The binder covers a largely helical face of an IS200/IS605 family transposase from Bacteroidales, along with neighbouring strand and loop residues. The target sequence, possibly one domain of the protein, and the 91-residue starting minibinder follow.

Target: MSHTRLIYHVVFRTYNSDRSIVETHEKELYNHIYSFCKSTGCLLYRIGGMPDHIHILVEIPPTISVATFVQRVKLSSGNFIKWNKLLFPQFRGWGKGYFAASYCKEEVPRIYNYIKNQKTHHKSQILKTEIKSLLNNSGIKYDEKYILEE

Starting binder: SMKQKILKLIKKAQKYAREYMEENQEEIQFQQRGIEKLEKKLKNGEGGDRERLESQLEVAKELKKNAQQYKDEGQEELKDLQKLEEQVKAQ

Backbone model:
Amino acid sequence: MSHTRLIYHVVFRTYNSDRSIVETHEKELYNHIYSFCKSTGCLLYRIGGMPDHIHILVEIPPTISVATFVQRVKLSSGNFIKWNKLLFPQFRGWGKGYFAASYCKEEVPRIYNYIKNQKTHHKSQILKTEIKSLLNNSGIKYDEKYILEE
Amino acid sequence: SMKQKILKLIKKAQKYAREYMEENQEEIQFQQRGIEKLEKKLKNGEGGDRERLESQLEVAKELKKNAQQYKDEGQEELKDLQKLEEQVKAQ
Repeated sequence: MSHTRLIYHVVFRTYNSDRSIVETHEKELYNHIYSFCKSTGCLLYRIGGMPDHIHILVEIPPTISVATFVQRVKLSSGNFIKWNKLLFPQFRGWGKGYFAASYCKEEVPRIYNYIKNQKTHHKSQILKTEIKSLLNNSGIKYDEKYILEE
Repeated sequence: SMKQKILKLIKKAQKYAREYMEENQEEIQFQQRGIEKLEKKLKNGEGGDRERLESQLEVAKELKKNAQQYKDEGQEELKDLQKLEEQVKAQ
């Protein structure tokens, strides 16, 4: 019995970095990729992303290379989007290439939370910056401690 | 008015903080269910790879702990944004 623990953070982008993974339907795409990972013996820890790219934190069996995993995920998800064109009408395919890096078990929570919080963190910081700018420019007094940026 | 625009954005920030708290509460519950399932498998001697199950359990417990911390941080942020709203309304 072989004992492996091959954990990867994989990232790949849409064709031309188009913002074609609309947020209103991204969960359906992510659920498809989750099901694909399960059917191929991969343990999906987290999937997330932005309209122009996807992050996958996954444990892959030793019989599948990272390159093969990415190729299969792109093919499977691309076909899913093709069959559900009304959900992602601007999708023109995945871009070429990918990023992948391996991690030990102890690093999994950090990468998991990075992926989980990516969207919320960006939206919150942009909004806080805008609020502070308007307050400062309008001369409205406020305690900065109540609107801290990270 | 500018004041009304600012108040609208503050309320939007409060909405994001509430959603963040809710997402982390859902994460706590998700991880707790996973912990219970893994503990049952370990107790029953199921799954021939005990070390792998124990590793998954350790990760799930840490993720649950992190989600609780994030939820608490979101609650504090919401309280601060409510105080900010009060300060702006008073002017």

The binder's first helix lies against a hydrophobic patch formed by target Leu127, Ile131, Leu134 and Leu135, then continues toward Lys116, Tyr112 and Arg46. Its second helix runs past target Leu43, Pro109 and Asn113 to Tyr142, Tyr146 and Ile147. All structures and binding effects are computational predictions, not experimental measurements. Each mutant is compared with the parent sequence, the best design up to that point.

## Mutant 1

The Leu63Phe + Lys83Arg mutant is predicted to underperform the parent sequence, which is retained. Phe63 keeps the leucine's packing against target Pro109 and Tyr112 and also reaches Tyr45 and Val108. Arg83 rests on target Tyr146, as the lysine does. These contacts do not explain the loss.

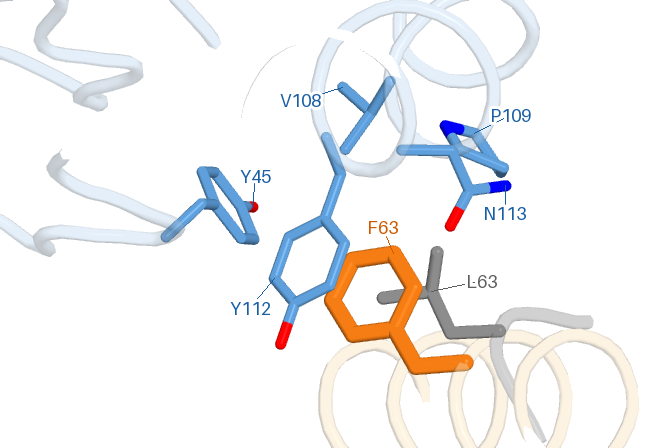
Leu63Phe beside Tyr45, Val108, Pro109 and Tyr112, with the old side chain gray, the new one orange and target residues blue. Dashes in these pictures mark polar contacts in a single prediction; the discussion ignores those that don't recur across predictions.

## Mutant 2

The predicted outcome of Tyr20Ala + Val59Ile is a gain in binding, and both mutations are carried forward. The longer Ile59 packs against target Tyr45 and Val108, which valine only grazes, while Ala20 gives up most contact with target Thr120. Binder Asn66 gains a hydrogen bond to target Asn113, and binder Glu58 loses its salt bridge to target Lys105. Better hydrophobic filling may contribute, though neither mutation is tested alone.

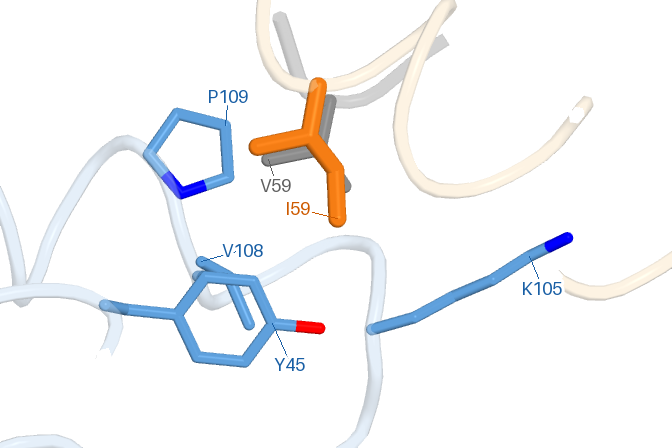
Val59Ile with target Tyr45, Lys105, Val108 and Pro109.

## Mutant 3

With Asn24Leu + Ile59Val + Gln91Asn in place, the modelled binder falls far below the parent sequence, which stands. Leu24 cannot form asparagine's hydrogen bond to target Lys116, and Asn91 trades a bond to the target's Lys141 backbone for packing on Ile140. Val59 still contacts target Tyr45 and Val108, but the binder's Asn66 bond disappears and its Lys37 approaches the like-charged target Lys38. Lost polar pairing plausibly contributes.

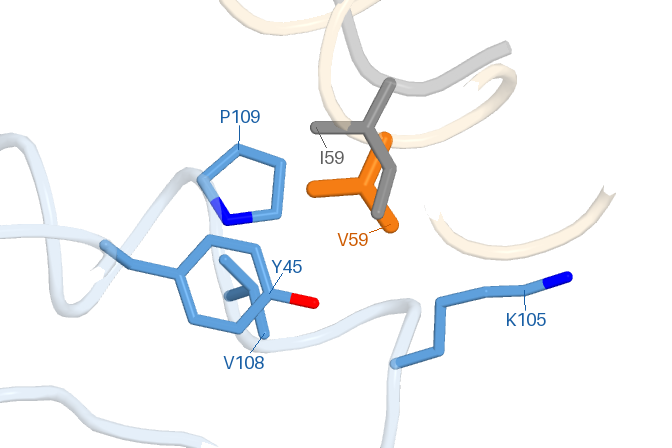
Ile59Val with target Tyr45, Lys105, Val108 and Pro109.

## Mutant 4

Glu23Ile + Glu27Asp + Gln56Leu is predicted to be strongly affinity-enhancing and becomes the parent sequence. The shorter Asp27 keeps glutamate's links to target Arg46 and Tyr112 and adds a salt bridge to Lys116, against which Ile23 now packs. Leu56 rests on target Tyr45, whereas glutamine contacts Leu43. Binder Asn24 and Glu77 gain hydrogen bonds to target Asn117 and Ser124, respectively. Lys116 seems well served by both charge pairing and nonpolar cover, but the three mutations share the credit.

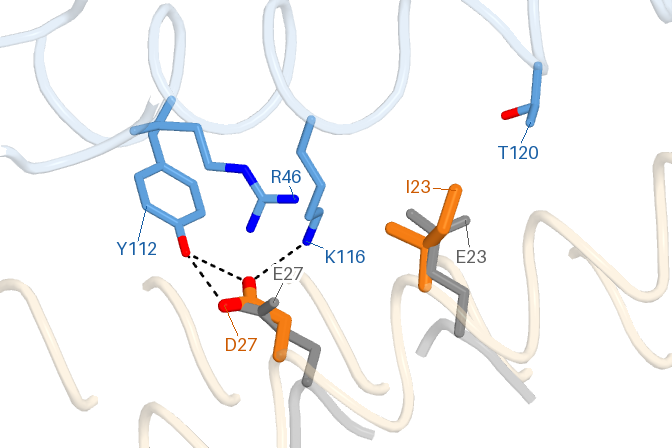
Glu27Asp and Glu23Ile with target Arg46, Tyr112, Lys116 and Thr120.

## Mutant 5

Against the parent sequence, Leu56Asp + Tyr70Asp has worse predicted binding and is discarded. Asp56 swaps packing on target Tyr45 for a salt bridge to Arg5. Asp70 leaves target Asn113 to pair with Lys116 and Asn117, while binder Asn24 loses its bond to Asn117 and binder Asn66 disengages. The new charge pairs apparently fail to repay the lost packing and hydrogen bonds.

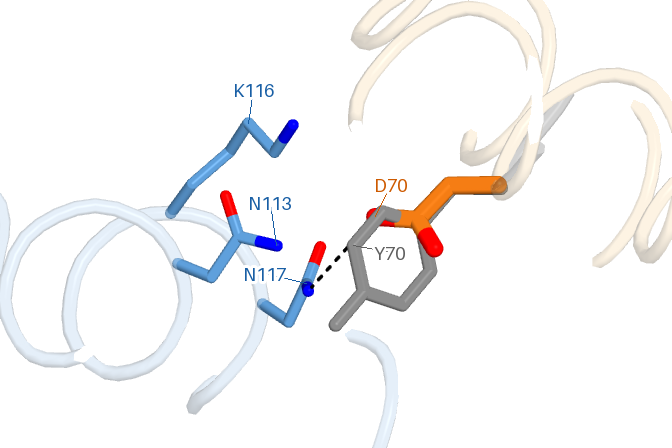
Tyr70Asp with target Asn113, Lys116 and Asn117.

## Mutant 6

The Gln31Phe + Glu77Arg + Leu84Arg mutant is predicted to underperform the parent sequence severely and is dropped. It cannot be placed reliably on the target, so only the original contacts offer clues. Phe31 cannot supply glutamine's hydrogen bond to target Tyr112, Arg77 reverses the charge facing target Lys128, and Arg84 puts a charge where leucine meets target Tyr142 and Ile147. Any of these could be responsible.

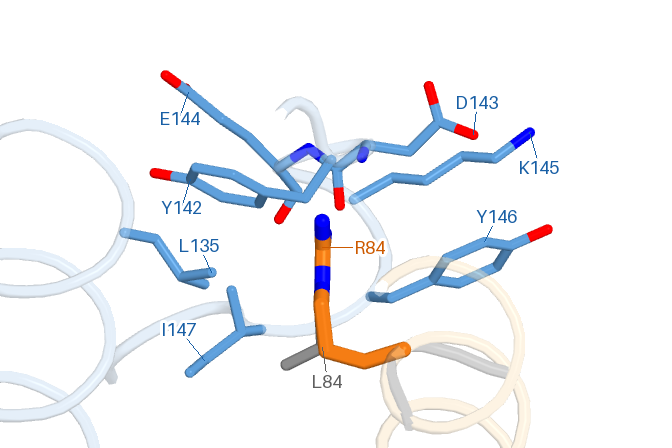
Leu84Arg laid onto the parent's pose, near target Leu135, Tyr142, Tyr146 and Ile147.

## Mutant 7

The computed outcome of Lys5Thr + Asp49Glu is no real change in binding, so the parent sequence stays. Thr5 loses most of lysine's packing on target Leu134, and Glu49 drops a marginal contact with target His3. Both contacts seem peripheral.

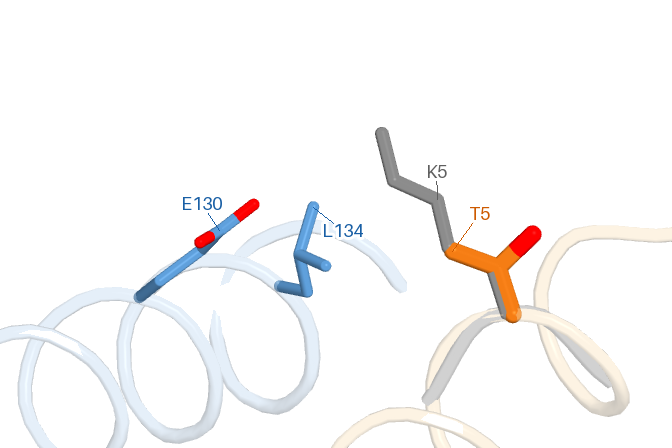
Lys5Thr with target Glu130 and Leu134.

## Mutant 8

With Glu77Asp + Asp80Asn in place, the binder is predicted to match the parent sequence, which is kept. Asp77 retains the salt bridge to target Lys128 but loses packing on it and the hydrogen bond to Ser124. Asn80 still lies on target Tyr146. Charge may matter more than length at position 77, and seems dispensable at 80.

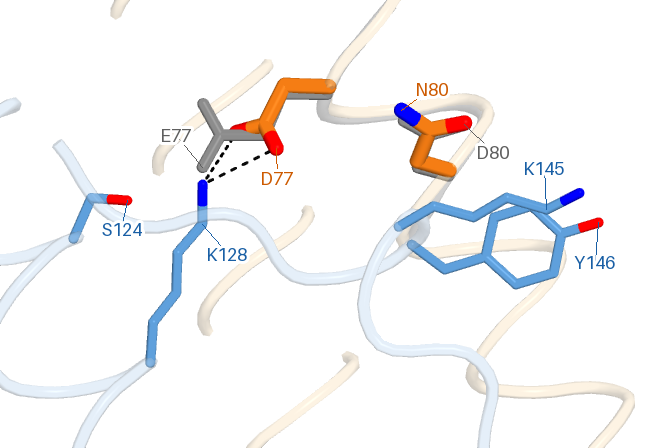
Glu77Asp and Asp80Asn with target Ser124, Lys128, Lys145 and Tyr146.

## Mutant 9

Leu56Phe + Glu77Asp + Leu84Gly is predicted to be affinity-reducing and is not adopted. Phe56 contacts target Leu43 instead of Tyr45, and Gly84 has no side chain to pack against target Tyr142 and Ile147. Asp77 behaves as in the previous mutant, where it is tolerated, so suspicion falls on the two leucine replacements.

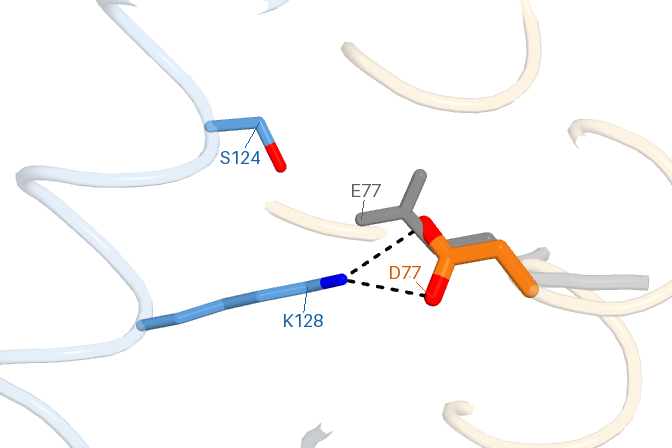
Glu77Asp with target Ser124 and Lys128.

## Mutant 10

Compared with the parent sequence, Asn24Gln + Asp27Glu + Glu62Gln has weaker computed binding and is set aside. Gln24 keeps the hydrogen bonds to target Lys116 and Asn117, and Gln62 stays on target Pro109. Glu27, however, loses the salt bridge to Lys116, and the binder's bonds from Asn66 and Glu77 to target Asn113 and Ser124 disappear. This is consistent with aspartate fitting position 27 better, without isolating it.

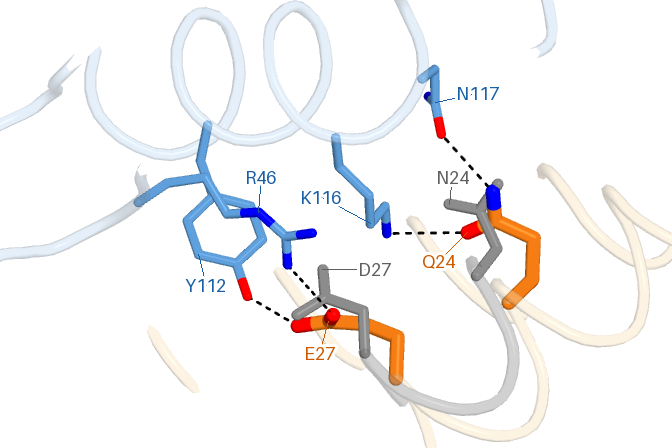
Asp27Glu and Asn24Gln with target Arg46, Tyr112, Lys116 and Asn117.

## Mutant 11

The predicted binding of Arg52Leu + Glu62Leu + Asn66His parallels that of the parent sequence, which remains. Leu52 exchanges a salt bridge to target Glu59 for packing on Arg5. Leu62 still covers target Pro109, and His66 preserves the hydrogen bond to Asn113. The salt bridge appears replaceable, perhaps offset by new packing of binder Leu56 and Ile59 on target Leu43 and Val108.

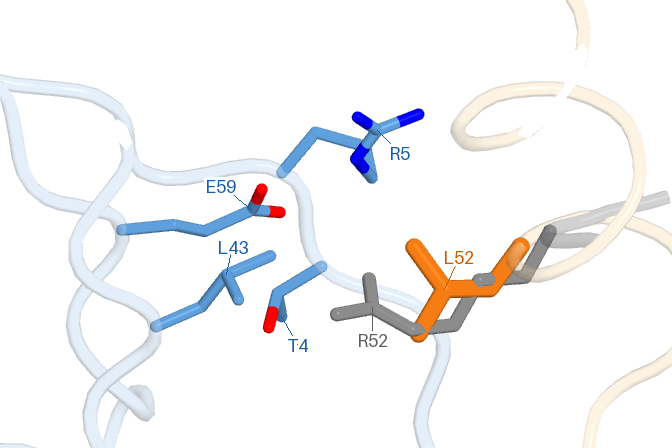
Arg52Leu with target Thr4, Arg5, Leu43 and Glu59.

## Mutant 12

The predicted outcome of Arg52Phe + Leu63His is a loss of binding, and neither mutation is kept. Phe52 makes the same exchange of target Glu59 for Arg5 as the tolerated Leu52. His63 adds target Val108 to its contacts with Pro109 and Tyr112, but binder Asn66 loses hold of target Asn113. A rigid ring may suit position 63 less well than leucine does.

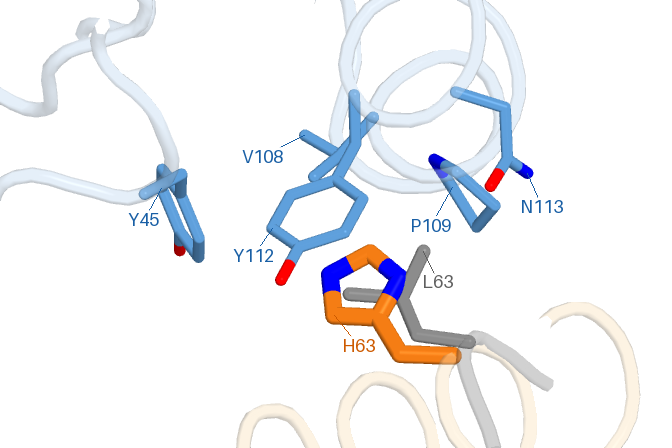
Leu63His with target Val108, Pro109, Tyr112 and Asn113.

## Mutant 13

With Lys12Tyr + Ser55Thr + Tyr70Phe in place, the modelled binder matches the parent sequence without replacing it. Tyr12 loses most contact with target Leu127, while Thr55 packs against target Arg5 and Lys105 and hydrogen-bonds to Arg5. Phe70 still rests on target Asn113, suggesting that the tyrosine hydroxyl is unnecessary.

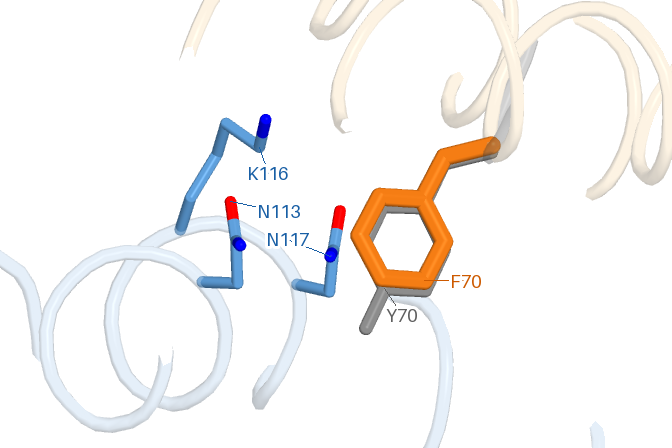
Tyr70Phe with target Asn113, Lys116 and Asn117.

## Mutant 14

Lys12Gln + Ala13Gly + Asn24His is predicted to be strongly affinity-reducing and is discarded. Gln12 maintains packing on target Leu127, but Gly13 largely loses it and may also destabilize the helix. His24 bonds to target Lys116 but no longer to Asn117, and binder Asn66 releases target Asn113. Both the packing and the polar losses could contribute.

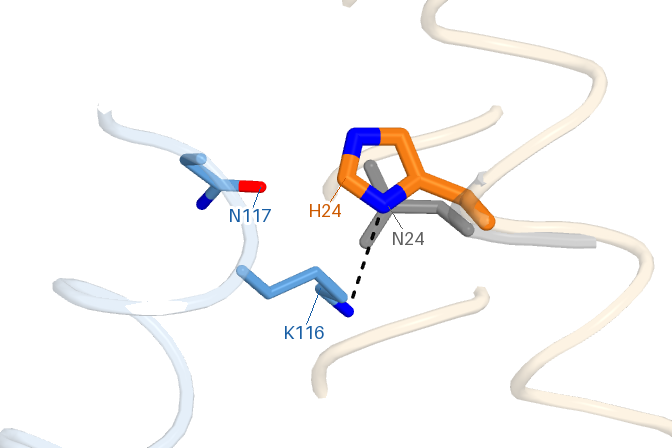
Asn24His with target Lys116 and Asn117.

## Mutant 15

Set against the parent sequence, Lys11Glu + Glu86Lys has equivalent predicted binding and is not carried forward. Neither position makes lasting contact with the target before or after mutation, which probably explains why the charge reversals are tolerated.

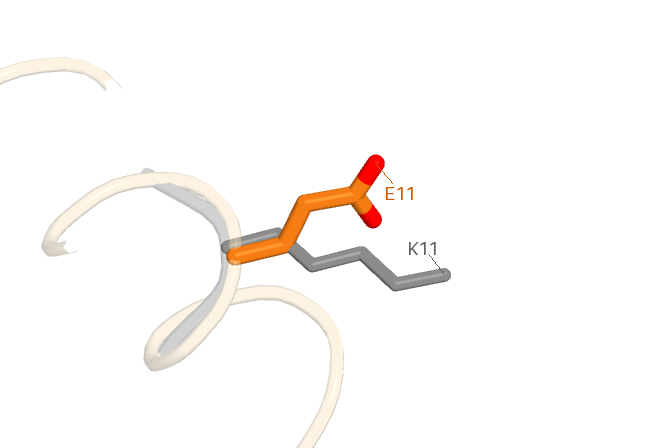
Lys11Glu, with no target residue close enough to be drawn.

## Mutant 16

The Phe30Trp + Ser55Asp + Leu63Tyr mutant is predicted to underperform the parent sequence by a wide margin and is dropped. Trp30 reaches target Tyr34, Asp55 forms salt bridges to target Arg5 and Lys105, and Tyr63 adds target Tyr45 to leucine's contacts. Binder Asn66 again loses target Asn113. The gained contacts do not explain the result, although the larger rings may disturb how the helices sit.

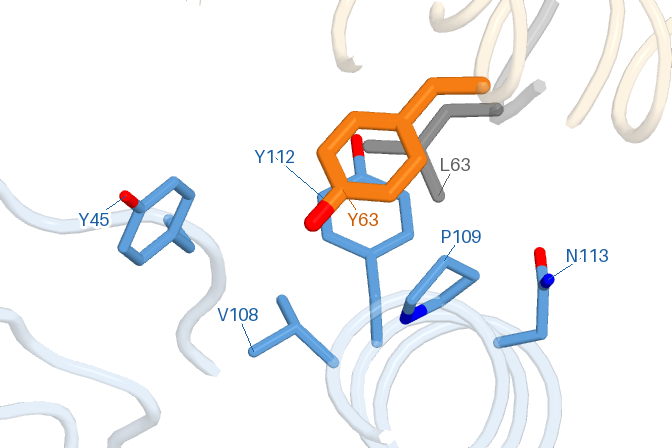
Leu63Tyr with target Tyr45, Pro109, Tyr112 and Asn113.

## Mutant 17

The computed outcome of Asp27Ile + Arg52Tyr + Leu84Met is a large loss of binding, leaving the parent sequence in place. No reliable complex emerges. Ile27 cannot reproduce aspartate's polar links to target Arg46, Tyr112 and Lys116, making it a likely cause. Tyr52 also removes the charge facing target Glu59, and Met84 reshapes the side chain facing target Tyr142 and Ile147.

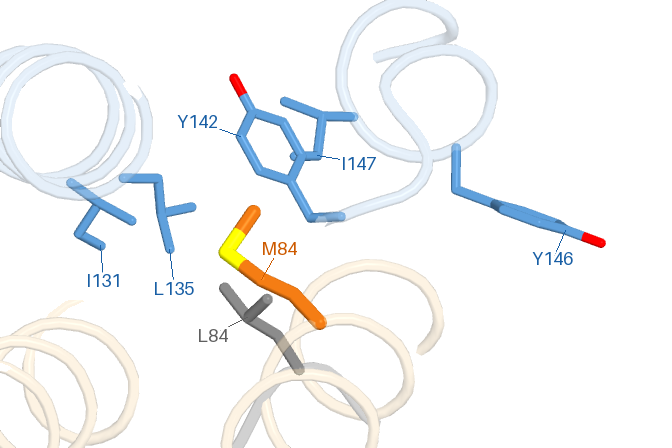
Leu84Met with target Ile131, Leu135, Tyr142, Tyr146 and Ile147.

## Final design and target preferences

The best design is mutant 4, carrying Tyr20Ala + Glu23Ile + Glu27Asp + Gln56Leu + Val59Ile. It is predicted to bind far better than the starting binder, with a confidently modelled interface.

Final binder: SMKQKILKLIKKAQKYAREAMEINQEDIQFQQRGIEKLEKKLKNGEGGDRERLESLLEIAKELKKNAQQYKDEGQEELKDLQKLEEQVKAQ

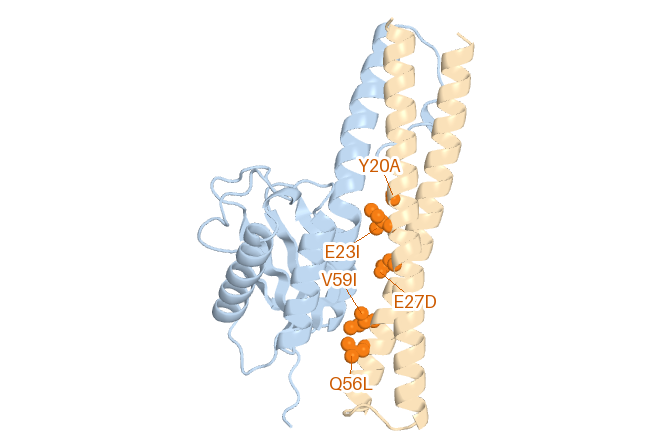
The final complex, with the target pale blue, the binder pale orange and side chains that differ from the start as orange spheres.

Because every mutant combines mutations, preferences at single positions are inferences. The predictions favor a polar core around target Arg46, Tyr112, Lys116 and Asn117, served by a short acid at binder position 27, asparagine at 24 and glutamine at 31, with isoleucine at 23 covering Lys116. They also favor a hydrogen bond from position 66 to target Asn113, an aromatic ring at 70 and an acid at 77 facing target Lys128.

Elsewhere, the predictions favor aliphatic packing: binder Leu56 and Ile59 near target Tyr45, Leu63 on Pro109 and Tyr112, and Leu84 on Tyr142 and Ile147. Binder Ile6, Leu9, Ile10 and Ala13 cover the target patch from Leu127 to Leu135. Binder positions 5, 11, 12, 49, 62, 80 and 86 appear more permissive. The predictions disfavor rings at 63, glycine at 13 or 84, loss of the acid at 27 or 77, and new salt bridges gained at the expense of existing packing and hydrogen bonds.